Scientist: What surface does this minibinder cover on its target, a TetR family regulatory protein from Carnobacterium?

The target sequence is: MPTQTFFNLPIDKQKRLLDAASTEFSRVPLTEASINNIIKLAEISRGSFYQYFKDKEDLYYYFFATLKQDSKKMLEDCLKEANGDLFLGYQNYFPKMLTMITEDKQASFFKHMFLHMDYRTSREVTPEAMKKRECEHKKDRHHNHFADFVNADLLKIDSDEDFHSLFKVMMTFLFQTIGDAFAKELPRDEVIASFNKKLFWLRDGVYVKSEGEK

The starting binder is: RDLEEIEFLINIALIASMSDDDGIIDGAFDLMEELKKELDELLDNTDDPEERKEIRQAKRLLAFYRVMPYFF

Predicted starting complex, target first:
Amino acid sequence: MPTQTFFNLPIDKQKRLLDAASTEFSRVPLTEASINNIIKLAEISRGSFYQYFKDKEDLYYYFFATLKQDSKKMLEDCLKEANGDLFLGYQNYFPKMLTMITEDKQASFFKHMFLHMDYRTSREVTPEAMKKRECEHKKDRHHNHFADFVNADLLKIDSDEDFHSLFKVMMTFLFQTIGDAFAKELPRDEVIASFNKKLFWLRDGVYVKSEGEK
Amino acid sequence: RDLEEIEFLINIALIASMSDDDGIIDGAFDLMEELKKELDELLDNTDDPEERKEIRQAKRLLAFYRVMPYFF
Repeated sequence: MPTQTFFNLPIDKQKRLLDAASTEFSRVPLTEASINNIIKLAEISRGSFYQYFKDKEDLYYYFFATLKQDSKKMLEDCLKEANGDLFLGYQNYFPKMLTMITEDKQASFFKHMFLHMDYRTSREVTPEAMKKRECEHKKDRHHNHFADFVNADLLKIDSDEDFHSLFKVMMTFLFQTIGDAFAKELPRDEVIASFNKKLFWLRDGVYVKSEGEK
Repeated sequence: RDLEEIEFLINIALIASMSDDDGIIDGAFDLMEELKKELDELLDNTDDPEERKEIRQAKRLLAFYRVMPYFF
């Protein structure tokens, strides 16, 4: 976790350090990343760096956590813009996530992370503060924070447990579709169409309805 | 294991990694680590360019699945 000294910095200084982190961790994998390059880009001293972070791994984990928060906010905003329609929200969310992971300046960071990080390191990239907040959400009657942004009246669900299960199915489709895109380097339009087809199957069903069945 | 079997298990590991049970989650990641080793060995023992391409695609999928559940 960053120190309180880092969080007391003006927001523009915090952002400059994160932009420097983004640049260096996109250039090379974490093991090859250089604190000297980061402090140059951020225009800070080495001493200042260590006032904010224990080491480059601490900065790396925090940077990853900021991207995770950006992704969560992106889904929240898509659900709000869709007036709580879960499926329309995900239909709008998926192209934005695909761009973030595969096409934006941070795509090289994600590629390095996927190809060079093991599962143990992946579990350690979640900041302790973010783990604590996730545990608190799991203790709430609402099993999933995103339920607060979804109009449950549009869904055939009976409980918070049902929503949690549905949300997992939606995320599984998203992971499989982006995973295939990354693995096979598929064209953007094909990937988006694939995800939209899965949304359609889940929303409307795959079974041809017989005349008079309702 | 052959590649088709490994690809099936990669998808099982994804589903298990999204469990609410920490023991099942840990087992899923142990399986992913085993599958990574099997894919590396399979790639080292395969000369056909198309088969090598398919093995590399499976390795990339596995790499994505090892990390992305923690991102979301």

Colleague: A mostly helical surface, rich in phenylalanine and methionine, with charged residues alongside. The binder meets it mainly through its third helix. All structures and binding changes here are computed, not measured.

Scientist: The first round changes D to V at binder position 20 and Q to V at 57. Is that neutral for binding?

Colleague: No, it's predicted to be detrimental. In a binder loop, D20 forms a hydrogen bond with target H164 and a salt bridge with K168. Valine can make neither and rests against target R141. Position 57 touches target A183 and K184 either way, so the lost polar bonds are the likelier cause. The starting design remains the parent sequence.

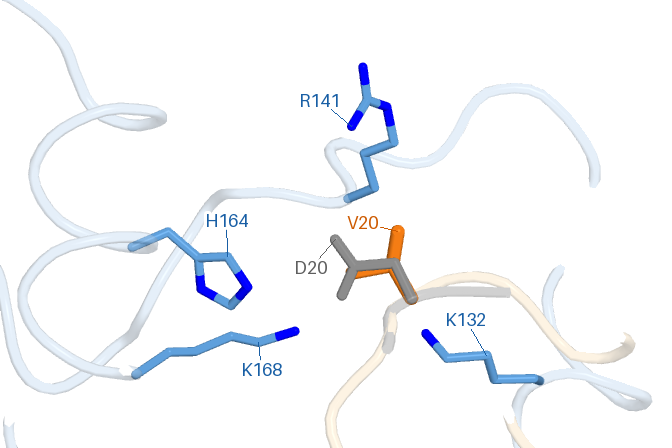
D to V at position 20, with the old side chain gray, the new one orange, and target residues including R141, H164 and K168 blue. In every panel, a dashed line is a polar contact in that particular model; the text counts only contacts that most of the models share.

Scientist: Up, down or flat: binding after L to F at position 14 and F to Y at 29?

Colleague: Up, by prediction, and both mutations enter the parent sequence. In the first helix, F14 keeps leucine's contact with target F175 and adds T172, although binder M18 loses some packing. Position 29, in the second helix, lies against target Y119 as before. The larger ring at 14 may cover its patch better, but this round cannot separate the two.

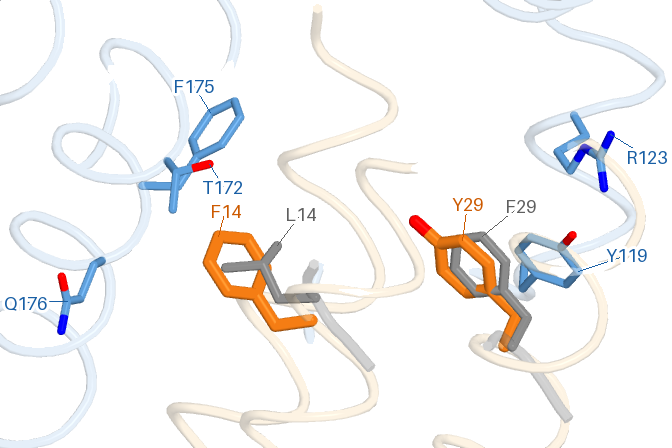
L to F at position 14 and F to Y at 29, with target Y119, T172 and F175.

Scientist: If M to W at position 18 were the only difference from the parent sequence, would binding stay the same?

Colleague: Yes, about the same in the model. Tryptophan keeps the backbone hydrogen bond to target K168 and the contact with F175, adding M171 and T172, while binder F71 loses target M100. The extra bulk brings no clear gain, so M18 stays.

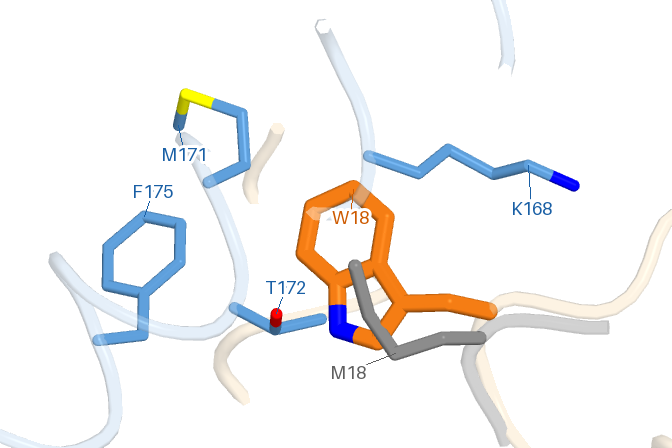
M to W at position 18, with target K168, M171, T172 and F175.

Scientist: Is E to D at position 33, with L to I at 61, bad news for binding?

Colleague: Yes, the prediction is bad news, and neither is kept. Position 33 trades a glancing contact with target Y119 for one with R120. In the third helix, position 61 shifts from target G179 to A183. Binder R66 also loses its hydrogen bond to the backbone of target M117. Isoleucine branches near the backbone and may fit this helix less well, though either mutation could be responsible.

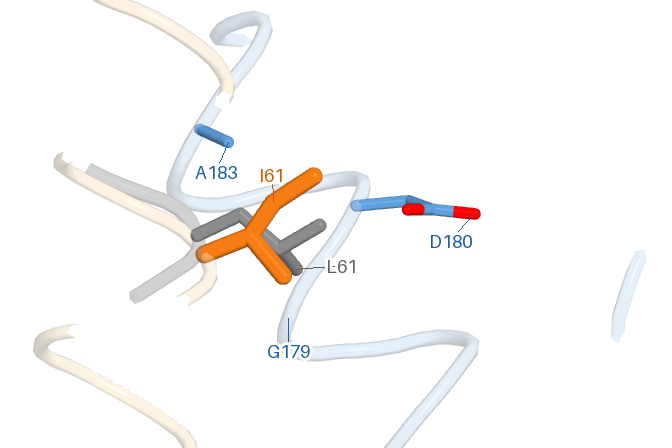
L to I at position 61, with target G179, D180 and A183.

Scientist: Is Y to S at position 29 a neutral change?

Colleague: Yes, it's modelled as about neutral, and Y29 stays. Serine gives up the ring's contact with target Y119 at no evident cost. That suggests F14 mattered more in the second round.

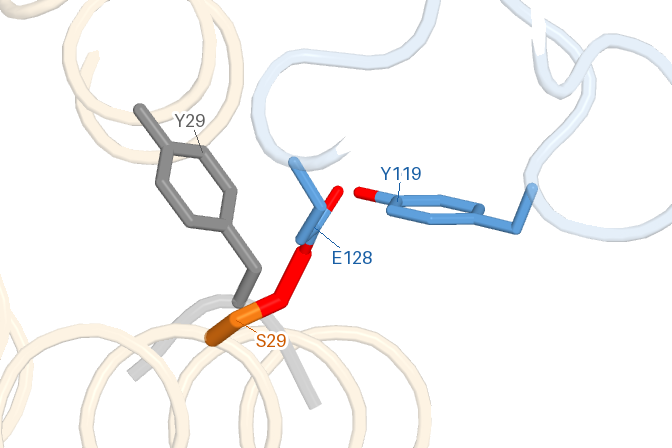
Y to S at position 29, with target Y119 and E128.

Scientist: After D to V at position 22 and F to Y at 64, is binding up, down or flat?

Colleague: Down, as computed, so both are dropped. Neither residue at 22 has a lasting target contact. Binder F64 sits among target F114, F175, I178, G179 and F182. Tyrosine keeps those neighbours and adds a hydrogen bond to the backbone of F175. Burying a hydroxyl in so oily a pocket may cost more than that bond repays.

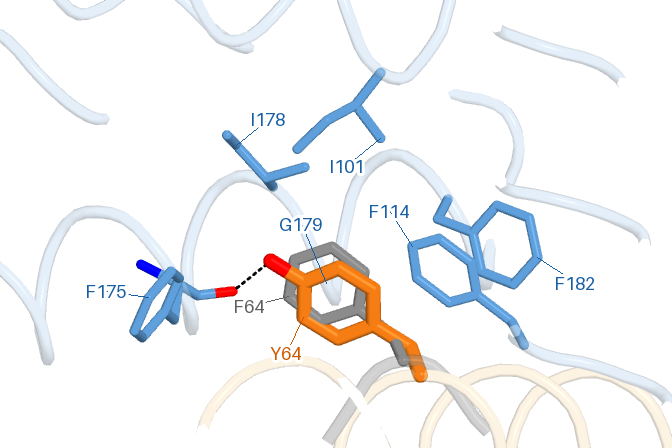
F to Y at binder position 64, with target F114, F175, I178 and F182.

Scientist: With only Y to G at position 70 and F to M at 71, would binding remain the same?

Colleague: Yes, it's expected to stay about level, and the parent sequence stands. Glycine preserves the backbone hydrogen bond to target K68. Methionine retains target F64, K68 and F110 but loses L67, S71, M97 and M100. New contacts elsewhere may compensate, including a salt bridge from binder D26 to target R120.

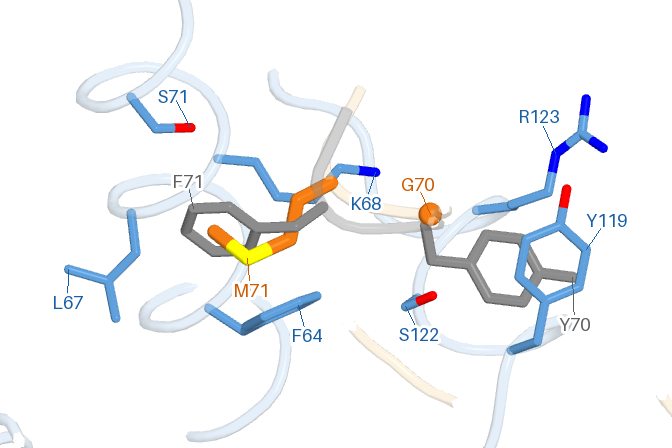
Y to G at position 70 and F to M at 71, with target F64, L67, K68 and S71.

Scientist: Does Y to M at position 29 spell bad news?

Colleague: No, the predicted effect is neither good nor bad, and it isn't kept. Like serine, methionine has no steady hold on target Y119, so that contact seems dispensable. So does the bond from binder R66 to target M117, which both variants lose.

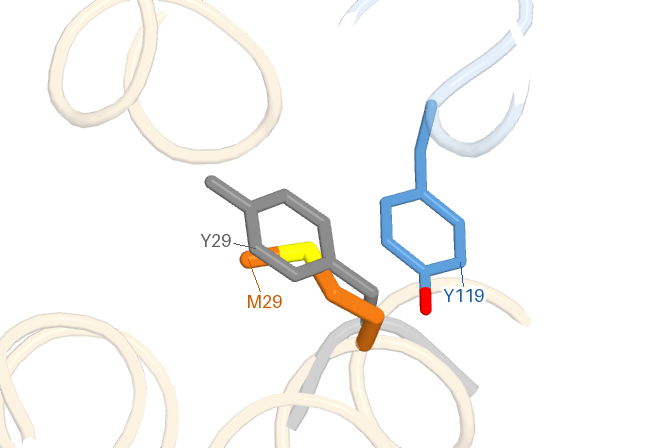
Y to M at position 29, with target Y119.

Scientist: Are E to Q at position 33 and T to S at 46 neutral together?

Colleague: Yes, roughly neutral in the prediction, so neither carries forward. Glutamine settles against target Y119, which glutamate only grazes, but apparently gains little from it. Position 46 lies in a loop, with no stable target contact either way.

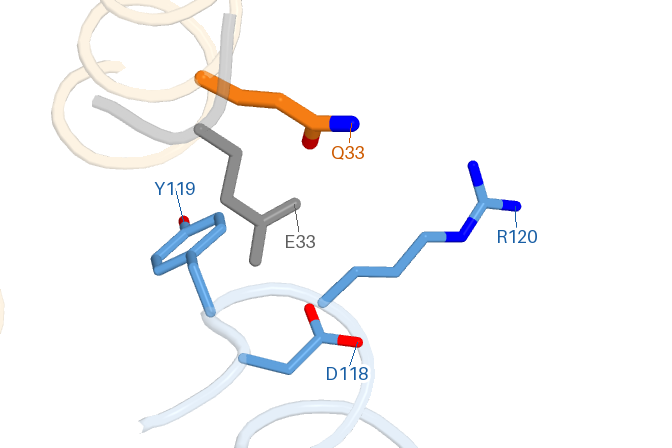
E to Q at position 33, with target D118, Y119 and R120.

Scientist: Up, down or flat for I to K at position 25 with F to Y at 64?

Colleague: Predicted binding goes down, and both are discarded. Neither residue at 25 engages the target steadily, and Y64 again bonds to the backbone of target F175 within the same pocket. Two setbacks with different partner mutations point toward the tyrosine, although it is never tested alone.

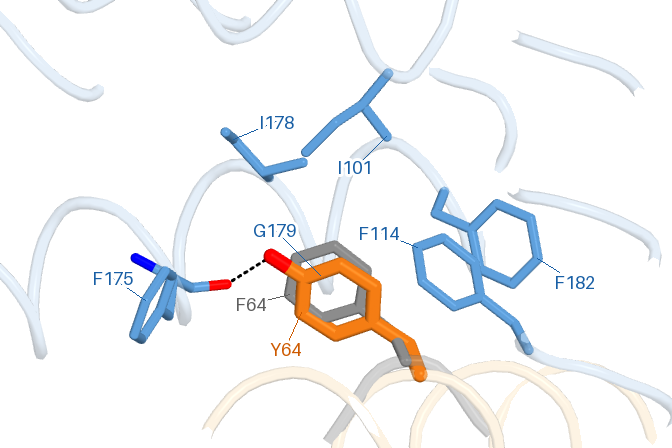
F to Y at binder position 64, with target I101, F114, F175 and G179.

Scientist: If A to G at position 63 were the sole change, would binding hold steady?

Colleague: No, it's predicted to increase, and G63 joins the parent sequence. Alanine in the third helix presses against target F114, whereas glycine just brushes it. The contacts don't explain the gain. Glycine usually destabilizes a helix, but removing the methyl group might relieve crowding here.

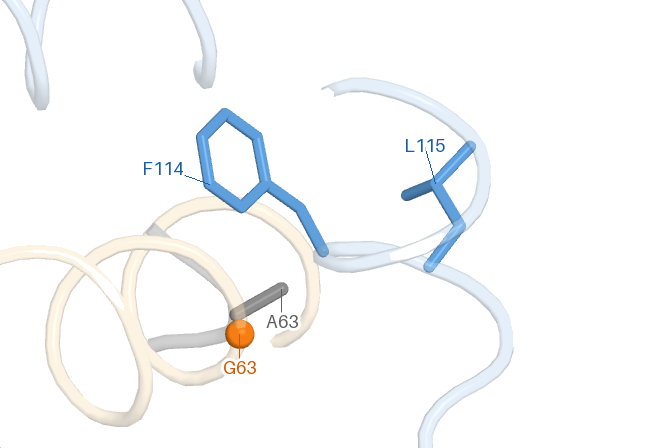
A to G at position 63, with target F114 and L115.

Scientist: Is it bad news to change F to Q at position 14 and D to M at 26?

Colleague: Yes, modelled binding weakens, so the parent sequence is unchanged. F14 lies firmly against target T172 and F175, while polar glutamine only skims them and Q176. Position 26 goes from no steady contact to grazing target M130. Losing the hydrophobic ring is the more plausible cause.

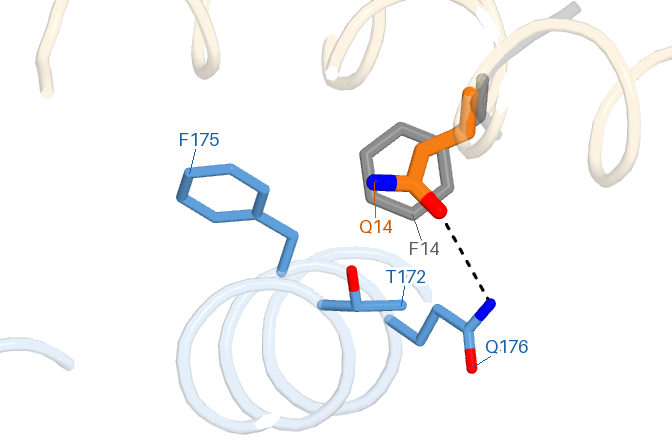
F to Q at position 14, with target T172, F175 and Q176.

Scientist: Is E to Y at position 33, with F to M at 72, neutral for binding?

Colleague: No, it's computed to be beneficial, and both enter the parent sequence. Y33 reaches target R120 as well as Y119, and binder K36 now meets Y119 too. At the binder's tip, M72 keeps target F167 and M171, gains K168, and leaves K72, Y93, F146 and F175. A ring suits tyrosine and arginine neighbours, and flexible methionine may settle more easily, but the credit can't be divided.

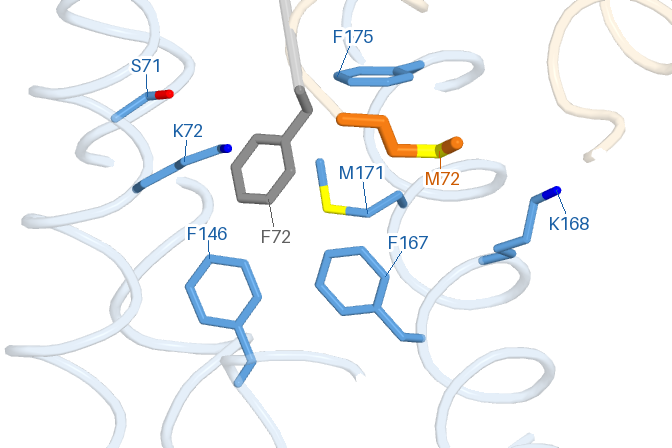
F to M at binder position 72, with target F146, F167, K168 and M171.

Scientist: Does binding go up, down or stay flat after R to W at position 60 and M to Q at 72?

Colleague: Far down, in the prediction, and neither is retained. Binder R60 forms a salt bridge with target E185 and hydrogen bonds to the backbone of F182 and A183. Tryptophan replaces these with packing against target I101, K111, F114 and F182. Q72 gains a hydrogen bond to target Y93 but puts a polar group beside F167 and M171. Both mutations could hurt.

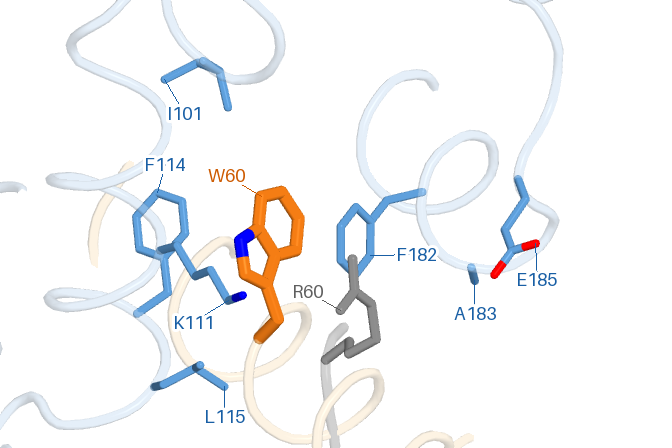
R to W at position 60, with target K111, F114, F182, A183 and E185.

Scientist: If only Y to F at position 33 and G to F at 63 differed, would binding be the same?

Colleague: No, it's expected to fall sharply, so both are rejected. F33 keeps target Y119 and R120. In this parent sequence, G63 makes a backbone hydrogen bond to target Y119. F63 loses it and pushes a ring against target F114, L115 and Y119. Crowding is the likely explanation, consistent with glycine outperforming alanine.

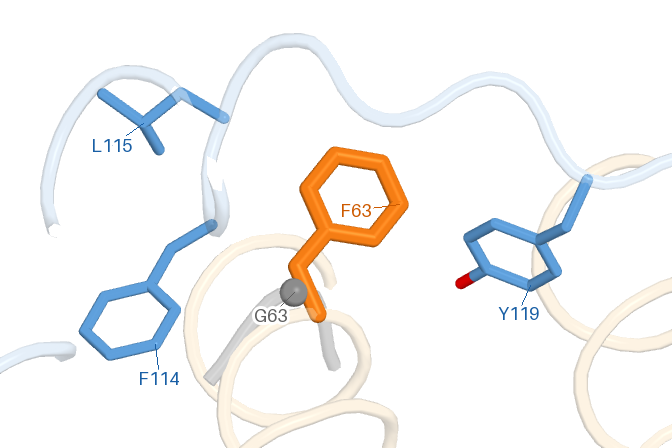
G to F at position 63, with target F114, L115 and Y119.

Scientist: Which design comes out best overall?

Colleague: The one carrying F14, Y29, Y33, G63 and M72. Its predicted binding is far better than the starting design's, and its interface is modelled with confidence.

Its sequence is: RDLEEIEFLINIAFIASMSDDDGIIDGAYDLMYELKKELDELLDNTDDPEERKEIRQAKRLLGFYRVMPYFM

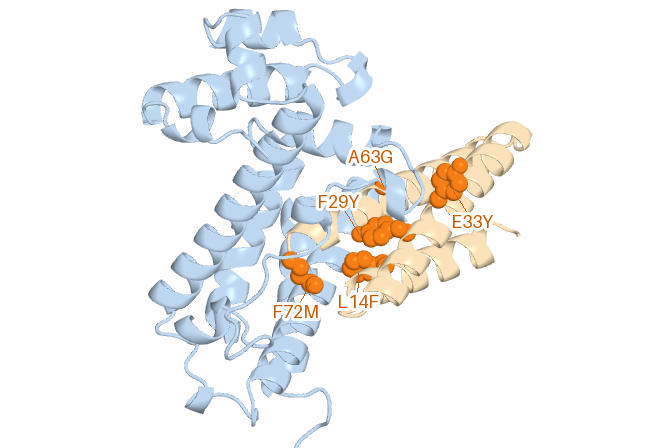
The whole final complex, with the target pale blue, the binder pale orange, and side chains that differ from the start as orange spheres.

Scientist: What does this target want from a binder?

Colleague: The predictions favor a hydrophobic centre, with binder F14 against target F175, binder F64 in the pocket lined by target F114 and I178, and tiny glycine at binder position 63. Around it they favor charged anchors, with binder D20 paired to target K168 and binder R60 to target E185. Tyrosine at binder position 33 and methionine at 72 help as a pair, while 18, 29, 70 and 71 tolerate the changes tried.

The warnings come from paired mutations, so they are inferences. The predictions argue against bulk at binder position 63, polar groups at 14, 64 or 72, and trading either charged anchor for a hydrophobic side chain, even one that makes new contacts.